# Designing a minibinder against a bacterial DUF551 protein

The target was a bacterial DUF551 domain-containing protein.

Target sequence: MKKEMRLMNRDWNSVKKVGLPELEEVTTTKFSSVYKSKEVLIQTKRGERFVAYCRKEVYVDKRWRDGINWYTYGTGGRKMKVMSKVVAWMELPKKYKGE

Starting binder sequence: GNDPNDVEILEGTYDEEAEKVIVRVLYPDGKEEIVEIDISKLKLSEDDKEELKEMAKDEDAFEPALIILYGVYIEDKRKQ

The two are predicted to dock like this:
């Protein structure tokens, strides 16, 4: 019986093949529902890698298409839209608990 | 005015006292425009206006509010 060490090894999830990270509803109004993912590590089509989250906006009136966008936080905590196409994502490791 | 689905709202602010949103819009041809939208003048029910104003104060509902307000604004202008 082979003994395996448990590794915090996560592979990239292709947006095309796997889809988006799990989304949770964060608000529902008369006009729309908004869903957000937890923060994940993304890779853009340009090869950029940074922390972002996915946001989905669904409208009651179907003249409005669903909005699927990715956001990161800039300096000062402002939400900034990721303008390059996101092609892959990966769960972040657990928070560091060292002293 | 273009179809709201074809424009990108780059940024926006809500002036609660004035009941206005100010949005920077990017059109498909690459041109940008700053649009001031007076919510009180839109052809919407008072209930709908109140809901959209509450959405405009909510971090999570803010972008849907801007999209809807811009769409109504453009529709209202086309009918004049």
């Amino acid at each position: 019986m082979k003994k395996e060490m448990r590794l915090m090894n996560r592979d990239w999830n292709s947006v095309k093949k796997v889809g988006l990270p799990e989304l949770e509803e964060v608000t529902t109004t008369k006009f729309s529902s908004v869903y957000k993912s937890k923060e994940v590590l993304i890779q853009t089509k340009r090869g950029e890698r940074f922390v972002a989250y996915c946001r989905k906006e669904v409208y009651v009136d179907k003249r409005w298409r669903d909005g699927i966008n990715w956001y990161t936080y800039g300096t000062g905590g402002r939400k900034m839209k990721v303008m390059s196409k996101v092609v892959a994502w990966m769960e972040l490791p657990k928070k560091y608990k060292g002293e | 005015g273009n179809d709201p689905n074809d424009v990108e709202i780059l940024e926006g602010t809500y002036d609660e006292e004035a009941e206005k949103v100010i949005v920077r819009v990017l059109y498909p041809d690459g041109k940008e425009e700053i649009v001031e939208i007076d919510i009180s003048k839109l052809k919407l029910s008072e209930d709908d206006k109140e809901e959209l104003k509450e959405m405009a104060k909510d971090e999570d509902a803010f972008e849907p509010a801007l999209i809807i307000l811009y769409g109504v604004y453009i529709e209202d202008k086309r009918k004049q």

Every structure and every effect on binding described here was computed rather than measured.

## Candidate 1: D60E+E63G+P64N

With D60E+E63G+P64N, all in the binder's second helix, the modelled interaction became far weaker than in the starting design, which remained the baseline. Binder Asp60 had formed salt bridges with target Lys36 and Arg55, binder Glu63 had paired with target Arg55 and Lys79, and binder Pro64 had rested against target Ser32, Glu57 and Tyr59. The candidate could not be placed reliably, so its contacts were unknown. Glycine removes a charge and tends to loosen helices, but its effect was not isolated.

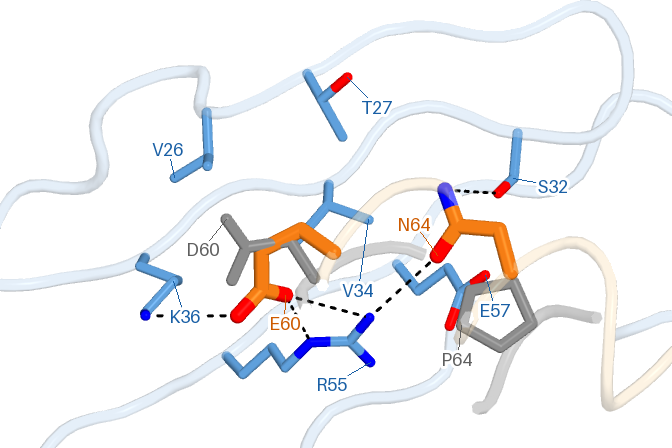
D60E and P64N near target Val26, Ser32, Lys36, Arg55 and Glu57, with old side chains gray, new ones orange and target residues blue. These views use one predicted model apiece and draw its polar contacts as dashes; the text follows the consensus of the predictions, so the two can differ.

## Candidate 2: D48I+M55Q+I68L

D48I+M55Q+I68L also made the modelled interaction much weaker. Binder Asp48 and Met55, in the first helix, and Ile68, in the second, had all touched target Phe31. They had also met target Lys30, Thr29 and Tyr59, respectively. No dependable arrangement emerged for the candidate. Changing three neighbours of one aromatic ring may have spoiled the fit around it.

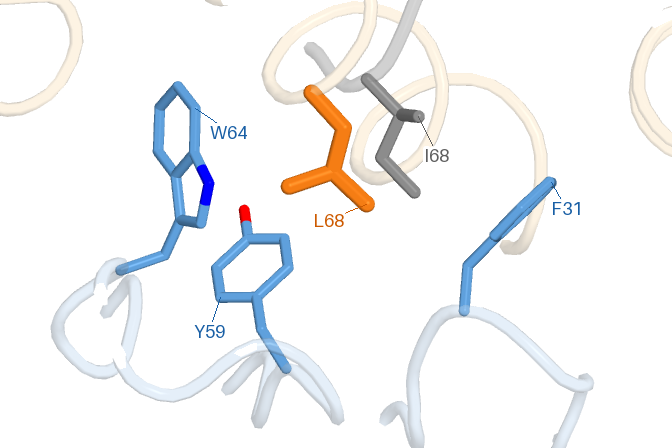
I68L beside target Phe31, Tyr59 and Trp64.

## Candidate 3: L52V

The single replacement L52V, in the first helix, weakened the modelled interaction. Both the old leucine and the new valine contacted target Phe31, so no lost partner explained the result. Valine is shorter and less suited to a helix, and may have covered the ring less fully or supported the fold less well.

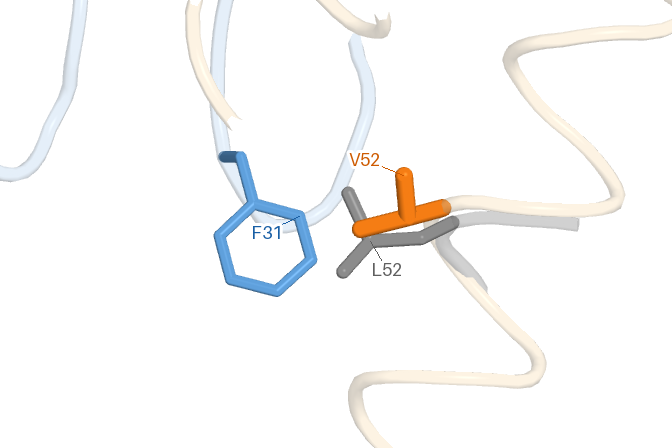
L52V next to target Phe31.

## Candidate 4: N5S+E59G+E63G

A far weaker modelled interaction followed N5S+E59G+E63G. Binder Asn5, in the opening loop, had hydrogen-bonded to the backbone of target Arg63 and Arg65. In the binder's second helix, Glu59 had only grazed target Arg55 and Lys79, while Glu63 had formed salt bridges with both. The candidate's position on the target was uncertain. Lost charge pairs, a helix softened by two glycines and serine's shorter reach were all possible causes.

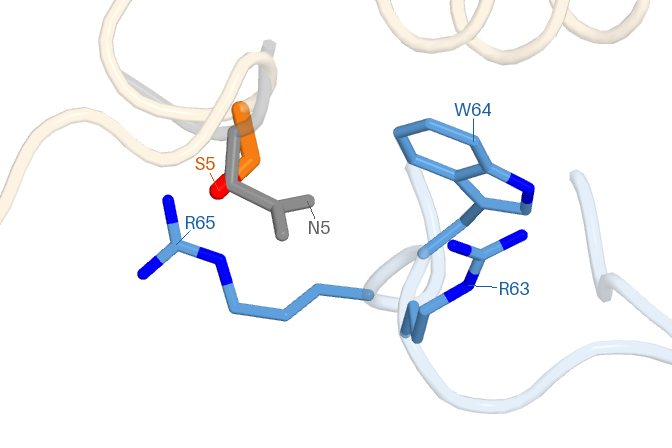
N5S, with the variant laid onto the earlier design's pose, near target Arg63, Trp64 and Arg65.

## Candidate 5: N5I+E8Q+D48I

The modelled interaction got weaker with N5I+E8Q+D48I. Binder Ile5 lay against target Arg63 and Trp64 and made a backbone hydrogen bond with the former, but the bonds to target Arg65 were gone. In the first strand, binder Gln8 lacked glutamate's salt bridge to target Lys81. Binder Ile48 still touched target Phe31, while the salt bridge to target Lys30 passed to binder Glu51, which lost its bond to that residue's backbone. The new contacts apparently did not repay the polar ones given up.

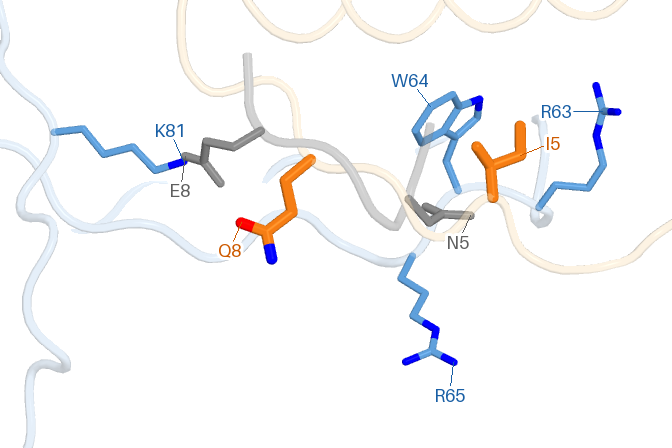
N5I and E8Q with target Arg63, Trp64, Arg65 and Lys81.

## Candidate 6: I9A+E59K+G71E

I9A+E59K+G71E left the modelled interaction much weaker. Binder Ile9, in the first strand, and Glu59 and Gly71, in the second helix, had made only glancing contacts, and the candidate had no trustworthy placement. Contacts therefore did not explain the loss. Trimming the isoleucine might have disturbed the fold, or the new glutamate might have crowded target Trp64.

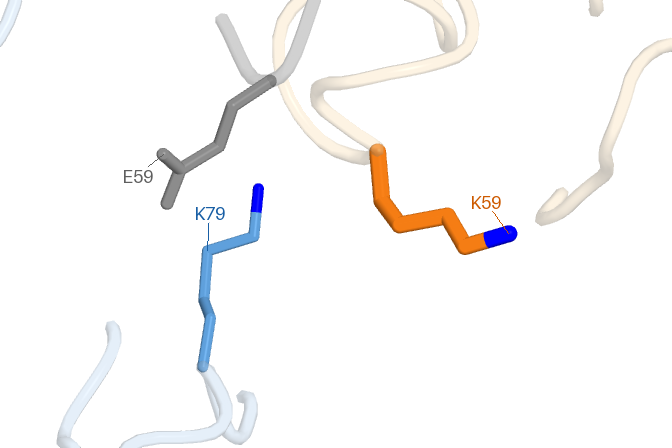
E59K, with the variant laid onto the earlier design's pose, near target Lys79.

## Candidate 7: E63D

After E63D, in the second helix, the modelled interaction was essentially unchanged, and the replacement was not kept. The shorter binder Asp63 retained the salt bridge to target Lys79, lost the one to target Arg55, and stayed near the like charge of target Glu57. This suggested that an acid here did not need to reach both basic partners.

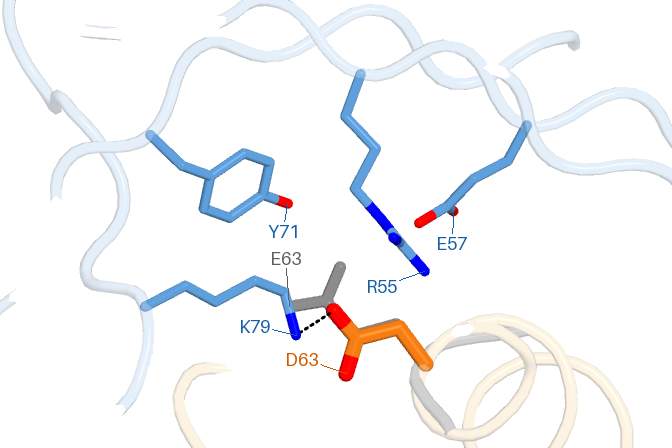
E63D among target Arg55, Glu57, Tyr71 and Lys79.

## Candidate 8: E51Y+I67Q+E75Y

E51Y+I67Q+E75Y held the modelled interaction about level, so the starting design stayed the baseline. In the first helix, binder Tyr51 preserved the contacts with target Lys30 and Phe31 and added target Thr29. In the second, binder Gln67 kept target Tyr59 and gained packing and a backbone hydrogen bond with target Trp64. Binder Tyr75 and Val72 also reached that tryptophan, but the salt bridge from binder Glu75 to target Arg63 disappeared. Gains and losses may have cancelled.

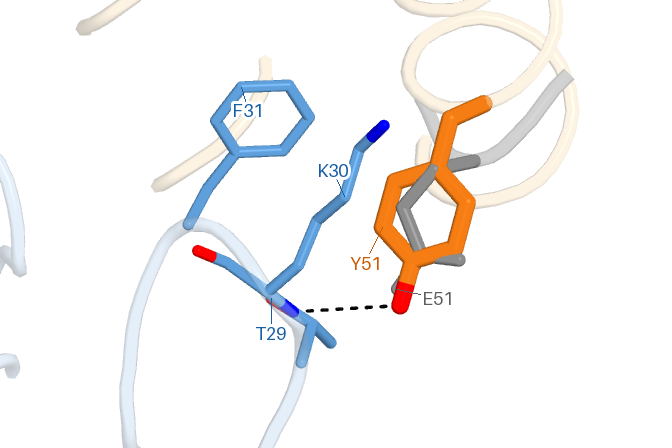
E51Y beside target Thr29, Lys30 and Phe31.

## Candidate 9: I67K

I67K, in the second helix, made the modelled interaction stronger and became the new baseline. Binder Ile67 had leaned on target Tyr59. Lysine kept that contact, added packing against target Trp64, and hydrogen-bonded to the tryptophan through its own backbone. Lysine's long hydrocarbon stem can lie along aromatic rings while its charged tip stays solvated, which plausibly suited this site. Glutamine had made the same contacts without a net gain, although it came with two other replacements.

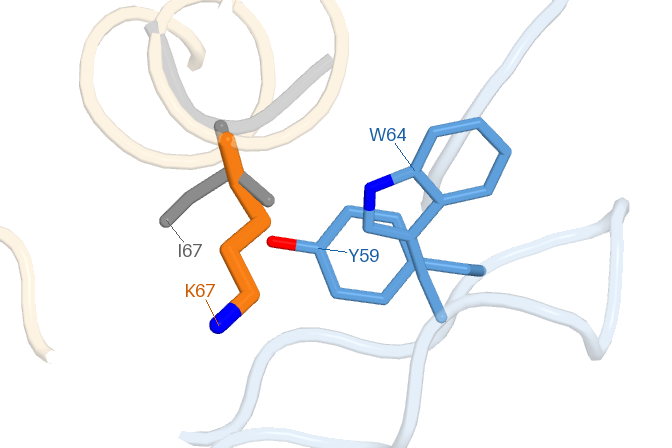
I67K beside target Tyr59 and Trp64.

## Candidate 10: P64N

Adding P64N to the new baseline made no appreciable difference to the modelled interaction, and it was not carried forward. Binder Pro64, in the second helix, had touched target Ser32, Val34, Glu57 and Tyr59. Asparagine kept the serine and tyrosine contacts and hydrogen-bonded to target Ser32 and Arg55. Other gains included a salt bridge from binder Lys67 to target Glu57. Polar groups must shed water to pair up, which may be why the extra bonds brought no benefit.

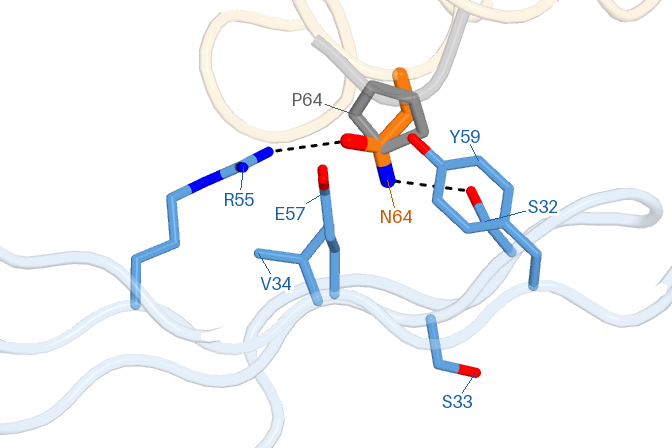
P64N among target Ser32, Val34, Arg55, Glu57 and Tyr59.

## Candidate 11: D48N+D60E+K67I

With D48N+D60E+K67I, the modelled interaction grew weaker. Binder Asn48 made a hydrogen bond to target Lys30 in place of a salt bridge, while binder Glu60 reproduced all of aspartate's contacts. The restored binder Ile67 touched target Tyr59 and Trp64 but lacked the backbone hydrogen bond. Undoing I67K was a likely contributor, given its benefit when tested alone.

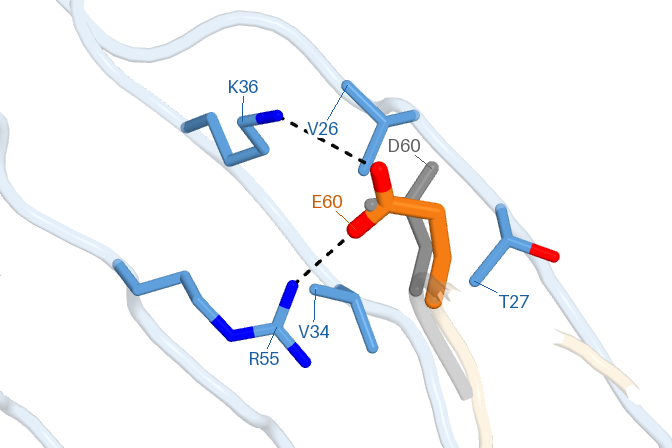
D60E near target Val26, Thr27, Lys36 and Arg55.

## Candidate 12: D48L+E51K+I68A

D48L+E51K+I68A sharply weakened the modelled interaction. Binder Asp48 and Glu51 had both engaged target Lys30 and Phe31, and binder Ile68 had spanned target Phe31, Tyr59 and Trp64. The prediction settled on no reliable complex. Alanine was probably too small to link three rings, and the new lysine may have repelled target Lys30, but these effects could not be separated.

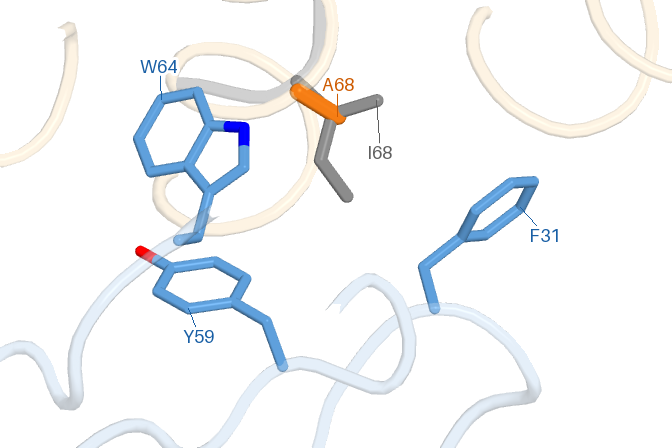
I68A with target Phe31, Tyr59 and Trp64.

## Candidate 13: L52D

The first-helix replacement L52D gave a weaker modelled interaction. Binder Leu52 had rested on target Phe31, whereas aspartate found no lasting partner. Contacts shifted elsewhere too: a few appeared, but binder Lys67 lost target Tyr59 and its backbone bond to target Trp64. Together with L52V, this suggested that the position needed a nonpolar side chain with leucine's reach.

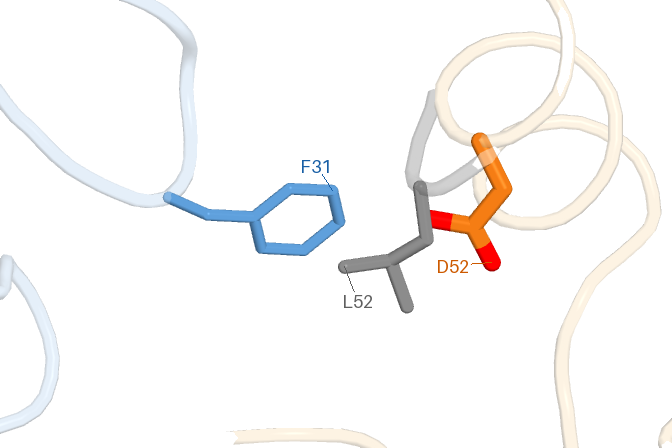
L52D next to target Phe31.

## Candidate 14: D3L+E59R+L66A

The modelled interaction became far stronger with D3L+E59R+L66A, and all three joined I67K in the baseline. In the opening loop, binder Asp3 had only brushed target Arg65, whereas leucine settled against target Arg63 and Trp64. In the second helix, binder Arg59 remained marginal, near target Lys79, and binder position 66 had no steady contact before or after.

Elsewhere, binder Pro4 gained contact with target Trp64, and binder Glu8 gained hydrogen bonds to target Asn69 and Tyr71. Binder Asp48 lost its contacts, and binder Glu51 lost its bond to the backbone of target Lys30. Nonpolar cover for the tryptophan was an appealing explanation, but no replacement was tested alone, so the credit belonged to the set.

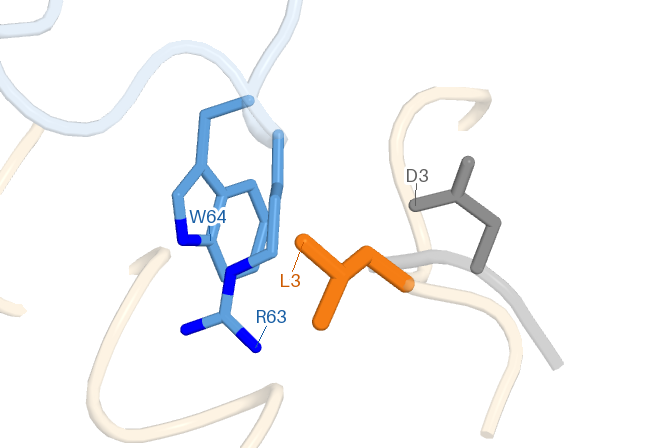
D3L, with the old binder laid onto the new pose, beside target Arg63 and Trp64.

## Candidate 15: R24H+D58N+P64N

Against this baseline, R24H+D58N+P64N made the modelled interaction weaker. Binder Arg24, in the second strand, had lain against target Arg78 despite their like charges and hydrogen-bonded to the backbone of target Lys79. Histidine touched and hydrogen-bonded to the arginine but lost that backbone bond. In a loop, binder Asn58 gave up aspartate's hydrogen bond to target Thr27, while binder Asn64 again bonded to target Ser32 and Arg55. Among other shifts, binder Glu32 and Glu51 lost salt bridges. Because P64N had been neutral in an earlier baseline, the other two replacements seemed the likelier causes.

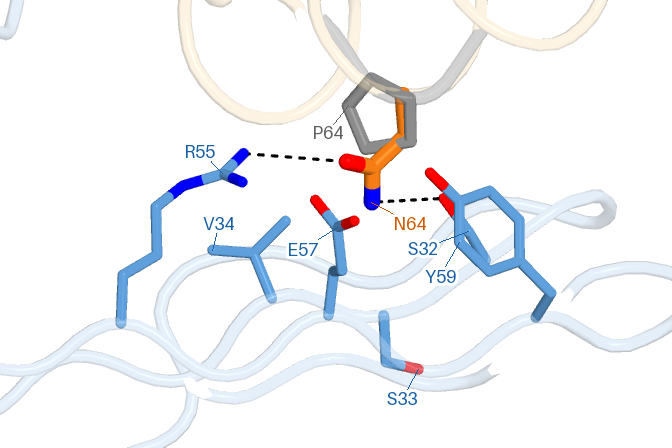
P64N near target Ser32, Val34, Arg55, Glu57 and Tyr59.

## Candidate 16: R24N

R24N alone produced a much weaker modelled interaction, and the baseline stood. Binder Asn24 kept neither the packing against target Arg78 nor the bond to the backbone of target Lys79, and binder Leu10 lost target Tyr71. Contacts regained by binder Asp48 and Pro64 did not compensate. Arginine's reach and hydrogen bonding apparently outweighed the cost of a nearby positive charge.

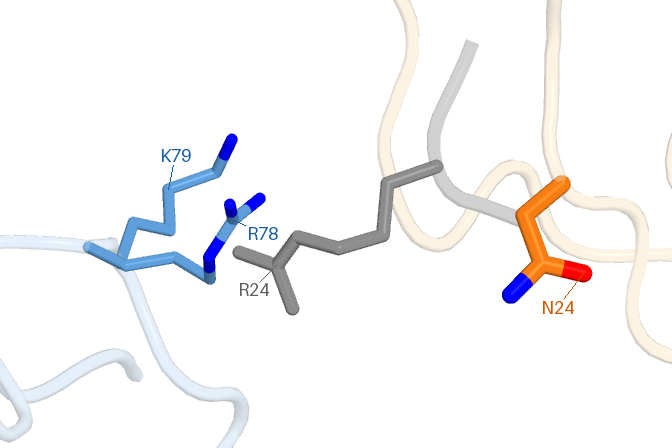
R24N beside target Arg78 and Lys79.

## The final design

Candidate 14 was the best overall. It carried D3L+E59R+L66A+I67K, and its modelled interaction was far stronger than the starting design's, with a confidently predicted interface.

Final binder sequence: GNLPNDVEILEGTYDEEAEKVIVRVLYPDGKEEIVEIDISKLKLSEDDKEELKEMAKDRDAFEPAAKILYGVYIEDKRKQ

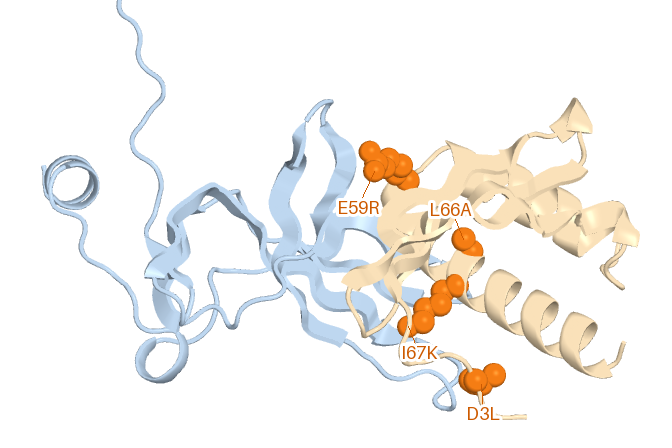
The whole final complex, with the target pale blue, the binder pale orange and side chains that differ from the start as orange spheres.

## What this target wants from a binder

The predictions favored hydrocarbon surface against target Phe31, Tyr59 and Trp64, supplied by binder Leu3, Pro4, Met55, Pro64, Ile68 and the stem of Lys67. Single replacements supported leucine at binder position 52, lysine over isoleucine at 67, and arginine over asparagine at 24.

Around those rings, the favored design met basic residues with acids: binder Glu8 with target Lys81, Glu32 with target Arg78, Glu51 with target Lys30, Asp60 with target Lys36 and Arg55, and Glu63 with target Arg55 and Lys79. Binder Asn5 added hydrogen bonds to the target's loop backbone. Aspartate at binder position 63 and asparagine at 64 were each tolerated alone.

The predictions argued against shortening binder Leu52 or making it acidic, and against removing binder Arg24 merely because it faced a like charge. Glycines added to the second helix and changes to binder Ile68 also fared poorly, although that evidence came only from combined replacements.